# Redesigning a nanobody against an archaeal dodecin domain

The target is a dodecin domain-containing protein from Archaea.

Target sequence: MAQQTETRTNDQQHTHRTAKVIEIVGSSTHGFEDAIDNALADARSTTRGITGAQVKNMSIECDNGEVTEYKADLKVAFGIERTQEP

Starting nanobody, numbered sequentially along the chain: QVQLQESGGGLVQAGGSLRLSCAASGRDTLAPLTGWFRQAPGKEREFVAAIRWFSKRTKYVDSVKGRFTISRDNSKNTVYLEMNSLKPEDTAVYYCGAGDPKDDLSSNPDEYDYWGQGTQVTVSS

Modelled complex:
Amino acid sequence: MAQQTETRTNDQQHTHRTAKVIEIVGSSTHGFEDAIDNALADARSTTRGITGAQVKNMSIECDNGEVTEYKADLKVAFGIERTQEP
Amino acid sequence: QVQLQESGGGLVQAGGSLRLSCAASGRDTLAPLTGWFRQAPGKEREFVAAIRWFSKRTKYVDSVKGRFTISRDNSKNTVYLEMNSLKPEDTAVYYCGAGDPKDDLSSNPDEYDYWGQGTQVTVSS
């Protein structure tokens, strides 16, 4: 489940955009790069305008000495356009 | 709100080569799965190849393995299909599609939410 941190602004005098950041964990049985892809897919399904992401953590799950899961914890940034009802 | 535009189709002799491009534009162009499909007259749309955005894992239908190569240039938001050793059986309209299936290289067109208009490839004998 994604956790959102939201920043609002009513400043209309310039072209700066407001960014929102969410934290998402992706997982994959194929590797960390696929875990990142999966996290971005989840972010994209609920959030538009992704501008970048920071990989905060990478971990594995093991069972009986075998890797069962690769996890990537992402902090995903996206743009929020100014609303028309300030 | 992703728009996809195919290009690079045309008429080519058997044994020849073409490179198709699928350019993505609009907002939210980061789709984790991009695929190529083709449809010949009177036939159902057939999976050709797919590629993941970041990992760049790929999948091909058996009939094109060794002849076609899918690749991705993320700086241009463009996916390519290099087609070599073309055969008359490759004649079709080629479509690119984009979707969000997790951890999968889906050959199922229902997993693709956005589609281009198609580009005609005709291979003469």
């Amino acid at each position: 489940m994604a956790q959102q941190t939201e920043t609002r602004t009513n400043d209309q005098q310039h072209t700066h955009r407001t960014a929102k950041v969410i934290e998402i964990v992706g997982s994959s049985t194929h590797g960390f790069e696929d875990a990142i892809d999966n996290a971005l897919a989840d972010a994209r399904s609920t959030t538009r305008g992704i501008t970048g992401a920071q990989v905060k953590n990478m971990s594995i799950e093991c069972d009986n000495g075998e890797v069962t899961e690769y996890k990537a914890d992402l902090k995903v940034a996206f743009g929020i356009e100014r609303t028309q009802e300030p | 709100q992703v728009q996809l535009q195919e290009s690079g189709g045309g008429l080519v002799q058997a044994g020849g080569s073409l490179r198709l491009s699928c350019a993505a534009s609009g907002r939210d162009t980061l789709a984790p799965l991009t695929g190529w499909f083709r449809q010949a007259p009177g036939k159902e749309r057939e999976f050709v190849a797919a590629i993941r955005w970041f990992s760049k894992r790929t999948k091909y239908v058996d009939s094109v393995k060794g002849r076609f190569t899918i690749s991705r240039d993320n700086s241009k938001n463009t996916v390519y299909l290099e087609m070599n050793s073309l055969k008359p059986e490759d004649t079709a309209v080629y479509y690119c599609g984009a979707g969000d299936p997790k951890d999968d290289l889906s050959s199922n067109p229902d997993e693709y939410d956005y589609w281009g208009q198609g580009t005609q490839v005709t291979v003469s004998s």

All the structures and binding effects here are computed, not measured in a laboratory.

Trial 1. We begin with the nanobody swaps L30D, A31L, F54I and K102P. Leu30 contacts target Arg44 and Ile50, and Ala31 grazes that arginine. Phe54 rests on target Glu33 and Ile36, while Lys102 pairs with target Asp42. For this variant, predicted binding stays about the same. No reliable pose emerges to explain why, and we keep the starting design.

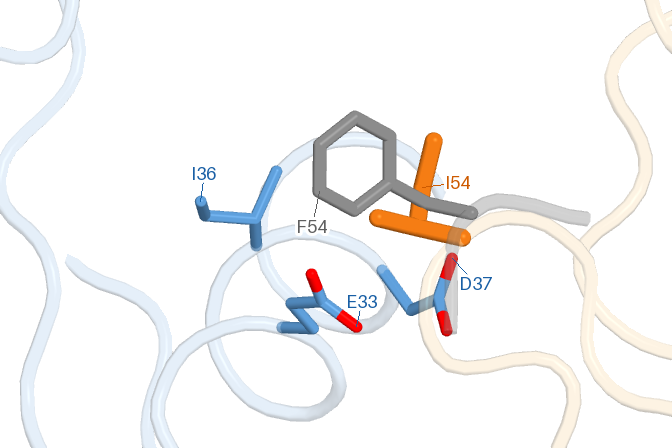
F54I near target Glu33, Ile36 and Asp37, with the old side chain gray, the new one orange and target residues blue. Throughout, dashed lines are the polar contacts of just the one model drawn; a bond that most other predictions lack is treated as absent in the text.

Trial 2. Next come P32V, W53A and F54I. Pro32 sits against target Ala41, Trp53 skims target Asp37 and Leu40, and Phe54 covers target Glu33 and Ile36. If these are introduced, the predicted verdict is a large improvement, so we keep all three. Val32 and Ile54 both gain packing against target Asp37. Compact, branched side chains may fit this helix better, though no single swap can take the credit.

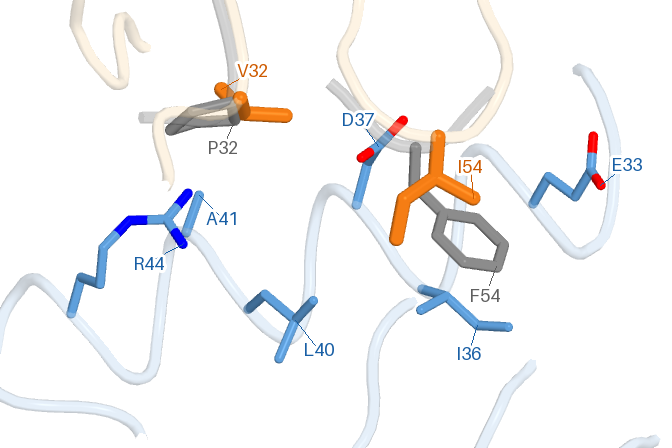
F54I and P32V beside target Glu33, Ile36, Asp37 and Ala41.

Trial 3. Now consider R27E, D28V and R57H. Arg27 and Arg57 form salt bridges with target Glu81 and Asp34, respectively. Asp28 lies against target Arg48 and hydrogen-bonds to the target's Gly49 backbone. Predicted binding with these swaps worsens sharply against the best design so far. The pose shifts, and although Glu27 gains a backbone hydrogen bond to target Arg44, both bridges and the Gly49 bond disappear, probably outweighing the gains.

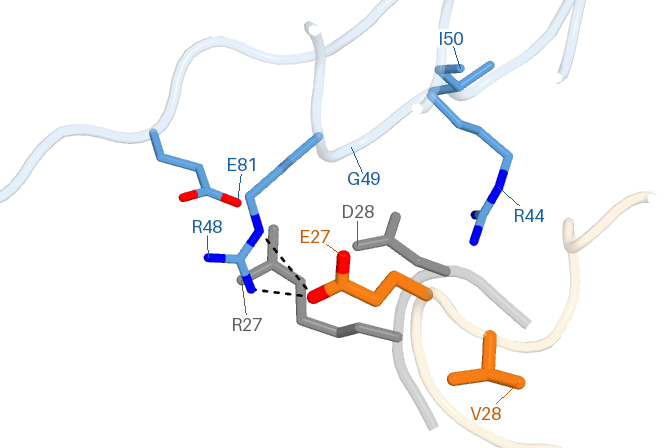
R27E and D28V near target Arg44, Arg48, Gly49 and Glu81.

Trial 4. R27E and R57H return with D28W and I54N. The same two salt bridges and Gly49 bond are involved, plus Ile54's contact with target Glu33 and Asp37. For this variant, modelled binding deteriorates greatly. The pose is uncertain, so lost charge pairing is only a plausible explanation.

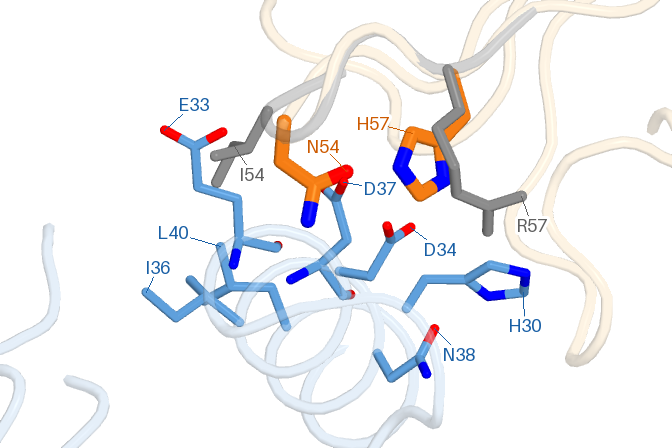
I54N and R57H, overlaid on the earlier pose, near target His30, Glu33, Asp34 and Asp37.

Trial 5. T29S and L30F both fall in CDR1, the first binding loop. Thr29 has no lasting target contact, and Leu30 now only brushes target Arg44. If we introduce both, the computed verdict is improvement, and they carry forward. Phe30 and Asp28 make backbone hydrogen bonds to target Arg44, and Val32 reaches target Leu40. The benefit may come from how the loop settles, since the new ring shows no packing against the target.

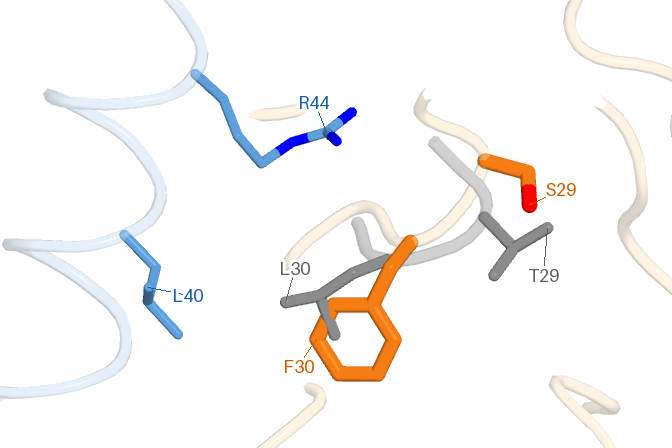
L30F and T29S near target Leu40 and Arg44.

Trial 6. Take A31N, S107D and E111D. Ala31 grazes target Arg44, while Ser107 and Glu111, in CDR3, have no stable target partner. Predicted binding with this trio worsens. Asn31 hydrogen-bonds to target Arg44, but Phe30 loses its own bond there, and Val32 leaves target Leu40 and Ala41. The new bond apparently cannot repay those losses.

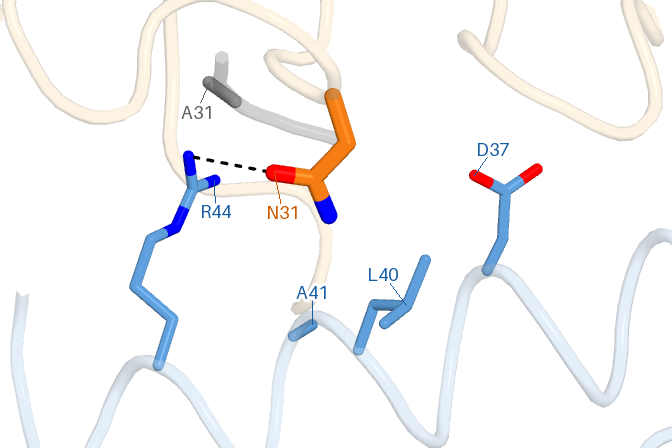
A31N beside target Asp37, Leu40, Ala41 and Arg44.

Trial 7. A31N and S107D now join P101V and L105V. Of the four old residues, only Ala31 has even a light contact, with target Arg44. For this variant, binding is predicted to improve, making it the best design so far. Asn31 and Val101 merely brush the target, but Arg57 and Asp103 gain hydrogen bonds to target His30 and Asn38, respectively. The contrast with trial 6 points to one or both valines, or to retaining Glu111, perhaps acting through loop shape.

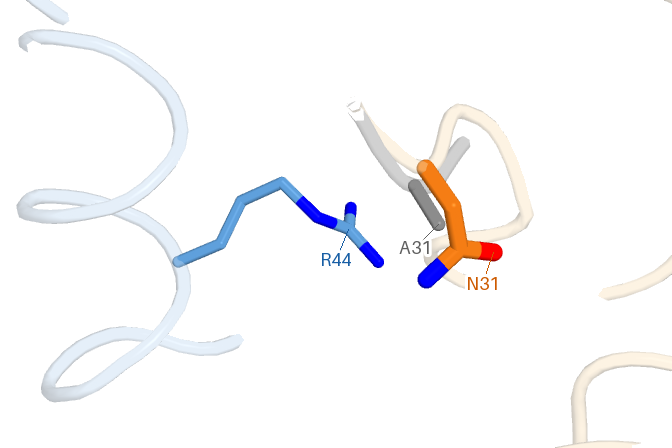
A31N next to target Arg44.

Trial 8. Here we have N31R and R57S. Asn31 skims target Arg44, while Arg57 engages target His30 and Asp34. If both go in, the expected verdict is severe impairment. Ser57 gives up the hydrogen bond and salt bridge, and Arg31 puts a positive charge against target Arg44. Lost attraction and added repulsion could both contribute.

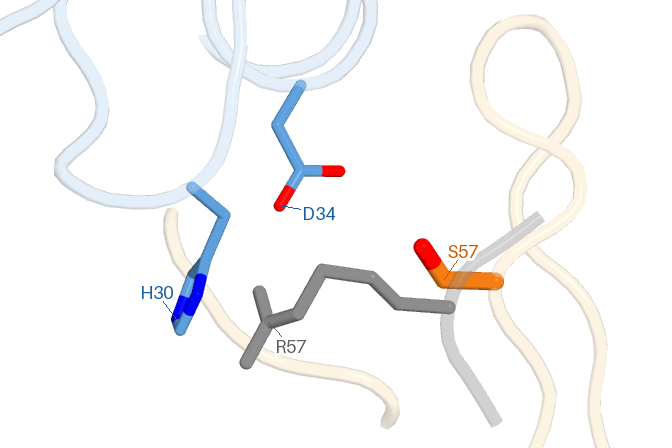
R57S beside target His30 and Asp34.

Trial 9. We turn to R27T, I54L and K102S. Arg27 and Lys102 pair with target Glu81 and Asp42, and Ile54 nestles among target Glu33, Ile36 and Asp37. Computed binding with these swaps worsens. Both salt bridges vanish, and Leu54 keeps its packing except on Glu33. Short, neutral side chains probably serve these acidic partners less well.

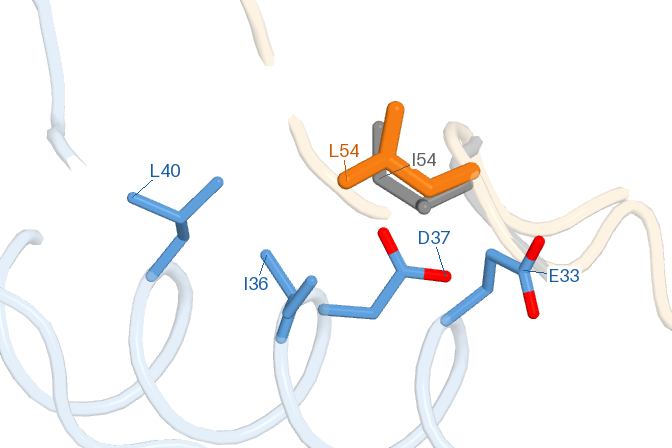
I54L among target Glu33, Ile36, Asp37 and Leu40.

Trial 10. The swaps are F30D, N31Y and K102Y. Phe30 and Asn31 border target Arg44, and Lys102 lies across target Asn38 and Asp42. For this variant, predicted binding deteriorates. Asp30 keeps the backbone bond, and Tyr102 hydrogen-bonds to target Ser27. However, the bridge to target Asp42 is gone and CDR1 loses contacts, either of which might explain the decline.

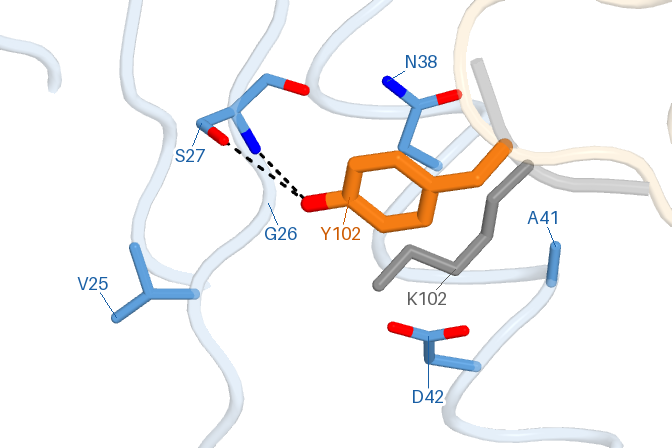
K102Y near target Ser27, Asn38 and Asp42.

Trial 11. D28N, R57Y, D100N and D103R change four charges. In order, the old residues contact the target's Gly49 backbone, Asp34, Arg44 and Asn38. If these are introduced, the modelled verdict is a large impairment. Asn28, Tyr57 and Asn100 still lie against the target, but two salt bridges and the Gly49 bond go, and Arg103 scarcely reaches target Asn38. Packing seems a poor substitute for matched polar partners.

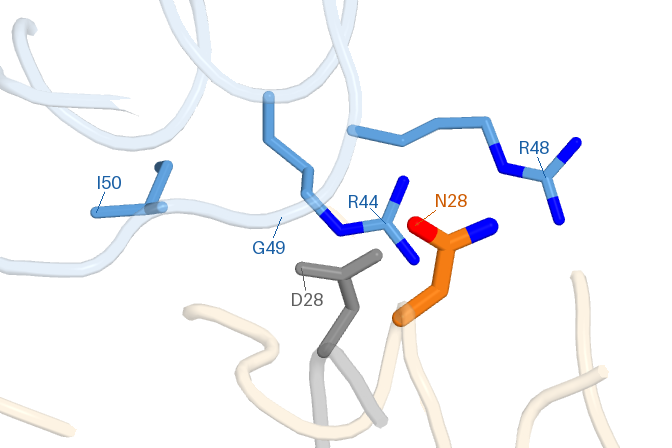
D28N beside target Arg44, Arg48, Gly49 and Ile50.

Trial 12. Next are D28Y, N31D, S55Y and R57V. Asp28 and Asn31 adjoin target Arg44, Ser55 hydrogen-bonds to target Asp34 and Asp37, and Arg57 shares that Asp34. Predicted binding with this set falls steeply, and no dependable pose results. Tyrosine may be too bulky for serine's place, but that is conjecture.

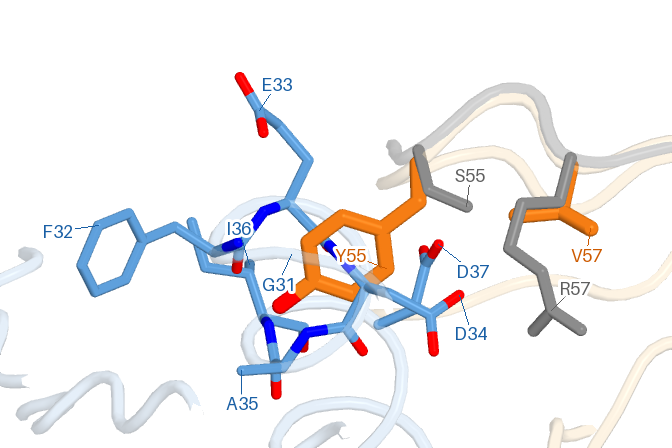
S55Y and R57V, overlaid on the earlier pose, near target Glu33, Asp34 and Asp37.

Trial 13. Consider V32R, R52S and K102L. Val32 touches target Asp37, Leu40 and Ala41, while Arg52 and Lys102 bridge to target Asp34 and Asp42. For this variant, expected binding deteriorates greatly. Without a trustworthy pose, we can only suspect the two removed charges, or a long arginine crowding valine's largely nonpolar patch.

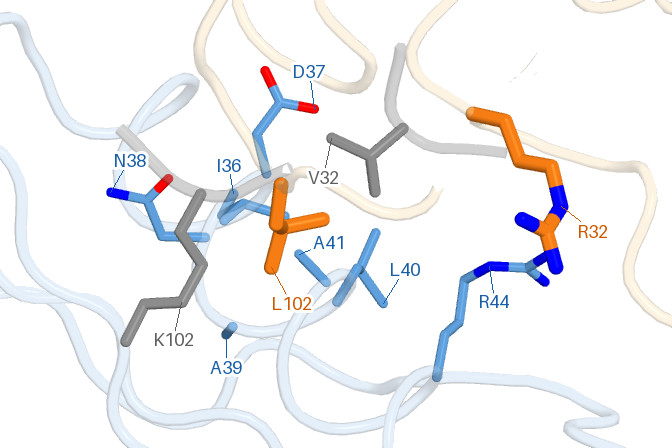
K102L and V32R, overlaid on the earlier pose, near target Asn38, Leu40 and Ala41.

Trial 14. Now come F30W, N31P and R57V. Phe30 has its backbone bond to target Arg44, Asn31 grazes the same residue, and Arg57 holds target His30 and Asp34. If we make these swaps, the predicted verdict is much weaker binding. Trp30 loses the bond, and Val57 has no lasting contact. Valine probably lacks the necessary reach and charge, while proline may distort CDR1.

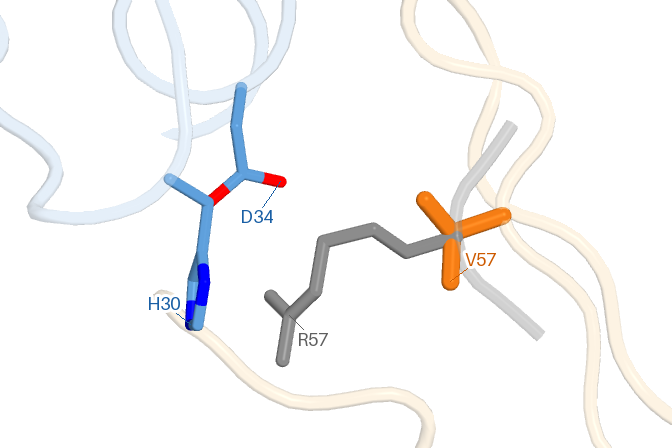
R57V near target His30 and Asp34.

Trial 15. Take D28Y, F30Y and I54V. Asp28 contacts target Arg44, Arg48 and Gly49, Phe30 shares that Arg44, and Ile54 sits on the target helix. Computed binding with these swaps worsens greatly. Tyr28 hydrogen-bonds to target Glu81 and Tyr30 reaches target Leu40, but the Gly49 bond is lost and Val54 misses target Ile36. The original contacts appear to be worth more.

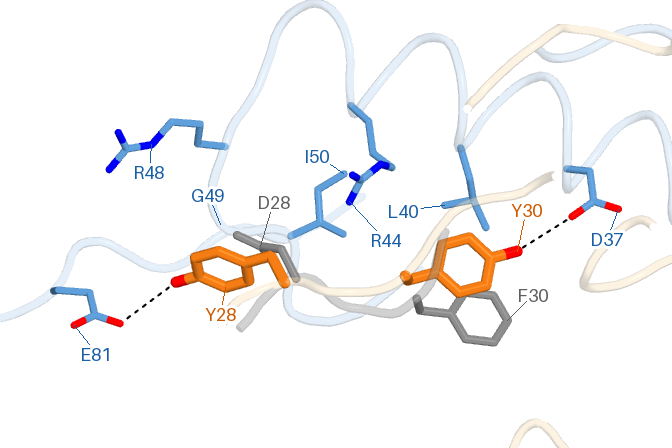
D28Y and F30Y near target Leu40, Arg44, Gly49 and Glu81.

Trial 16. V32P restores the starting proline, alongside R52G. Val32 rests on the target helix, where Arg52 engages target Asp34, Asp37 and Asn38. For this pair, modelled binding deteriorates sharply. The pose is unresolved, though glycine has no side chain to replace arginine's, and proline may fit less well than valine.

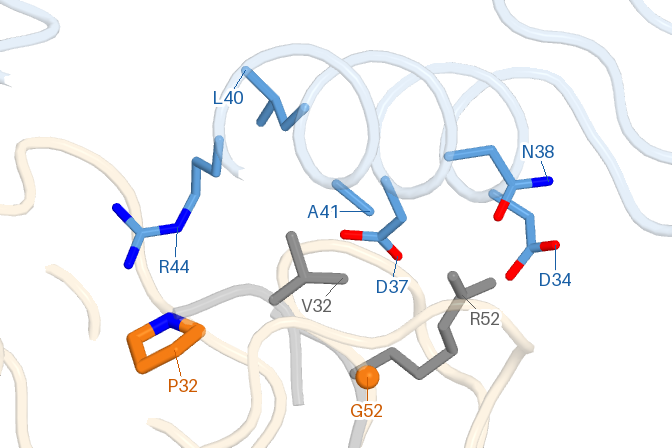
V32P and R52G, overlaid on the earlier pose, near target Asp34, Asp37, Asn38 and Ala41.

Trial 17. F30L, N31A and V32P restore three starting residues, and N108R accompanies them. Phe30 and Asn31 border target Arg44, Val32 covers target Asp37, Leu40 and Ala41, and Asn108 has no regular target partner. If all are introduced, the computed verdict is a large impairment. Pro32 touches target Ala41 and Arg44 instead, while Arg27 and Arg52 lose bridges to target Glu81 and Asp34. Although Arg52 finds target Asp37, this suggests that CDR1's shape helps position other contacts.

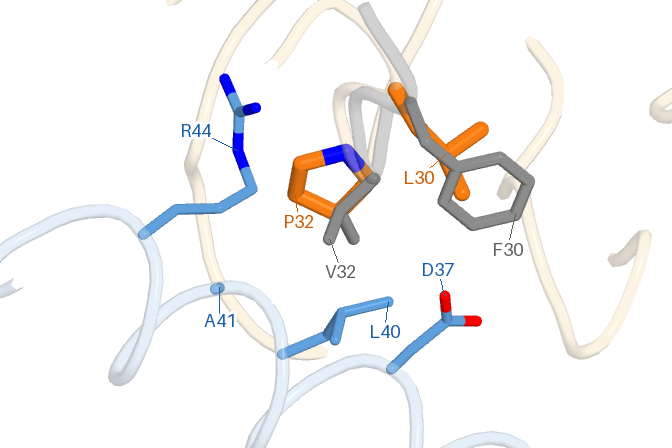
V32P and F30L beside target Asp37, Leu40, Ala41 and Arg44.

Trial 18. Here the swaps are F30M, V32I, S55H and D103N. Phe30 and Val32 meet the target helix, Ser55 bonds to target Asp34 and Asp37, and Asp103 bonds to target Asn38. Predicted binding with this set worsens greatly. No clear pose is available, but larger side chains at positions 32 and 55 could crowd a close fit.

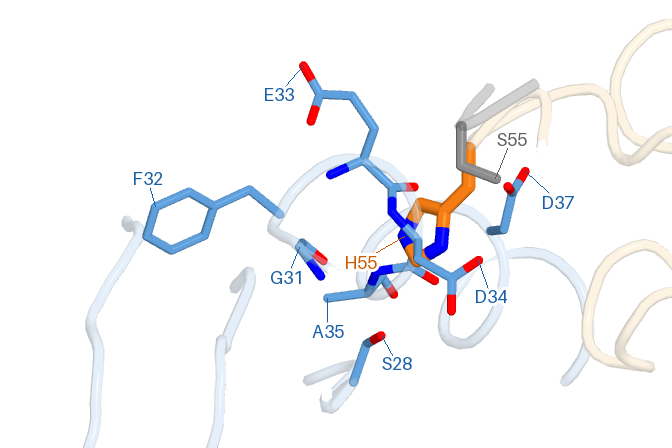
S55H, overlaid on the earlier pose, near target Glu33, Asp34 and Asp37.

The best design overall comes from trial 7 and is predicted to bind far better than the start. It carries P32V, W53A and F54I, then T29S and L30F, then A31N, P101V, L105V and S107D.

Final sequence: QVQLQESGGGLVQAGGSLRLSCAASGRDSFNVLTGWFRQAPGKEREFVAAIRAISKRTKYVDSVKGRFTISRDNSKNTVYLEMNSLKPEDTAVYYCGAGDVKDDVSDNPDEYDYWGQGTQVTVSS

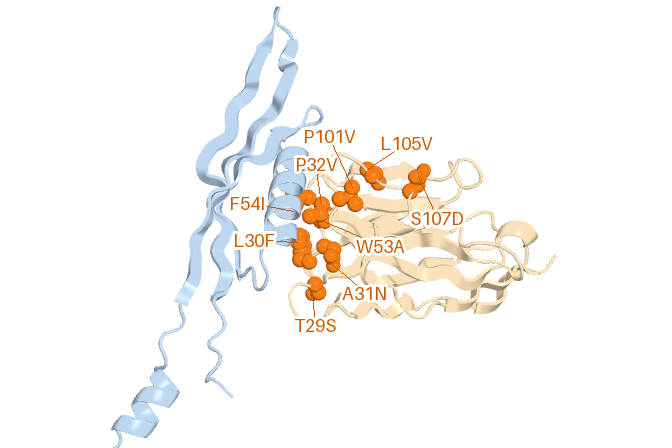
The final complex, with the target pale blue, the nanobody pale orange and side chains that differ from the start as orange spheres.

So what does this target want? The predictions favor charges matched to its helix: nanobody Arg52 and Arg57 at target Asp34, Lys102 at target Asp42, and Asp100 at target Arg44. Beyond the helix, Arg27 pairs with target Glu81. They also favor short hydrogen-bonding side chains, with Asp28 at the target's Gly49 backbone, Ser55 at target Asp34 and Asp37, and Asp103 at target Asn38. Compact, branched Val32 and Ile54 supply the packing, while Phe30 contributes a backbone hydrogen bond.

The predictions argue against trading these charges for neutral packing, enlarging positions 28 or 55, or returning proline to position 32. Every variant replacing Asp28 or Arg57 is predicted to bind far worse, though swaps always come in groups, so each residue's individual role remains an inference.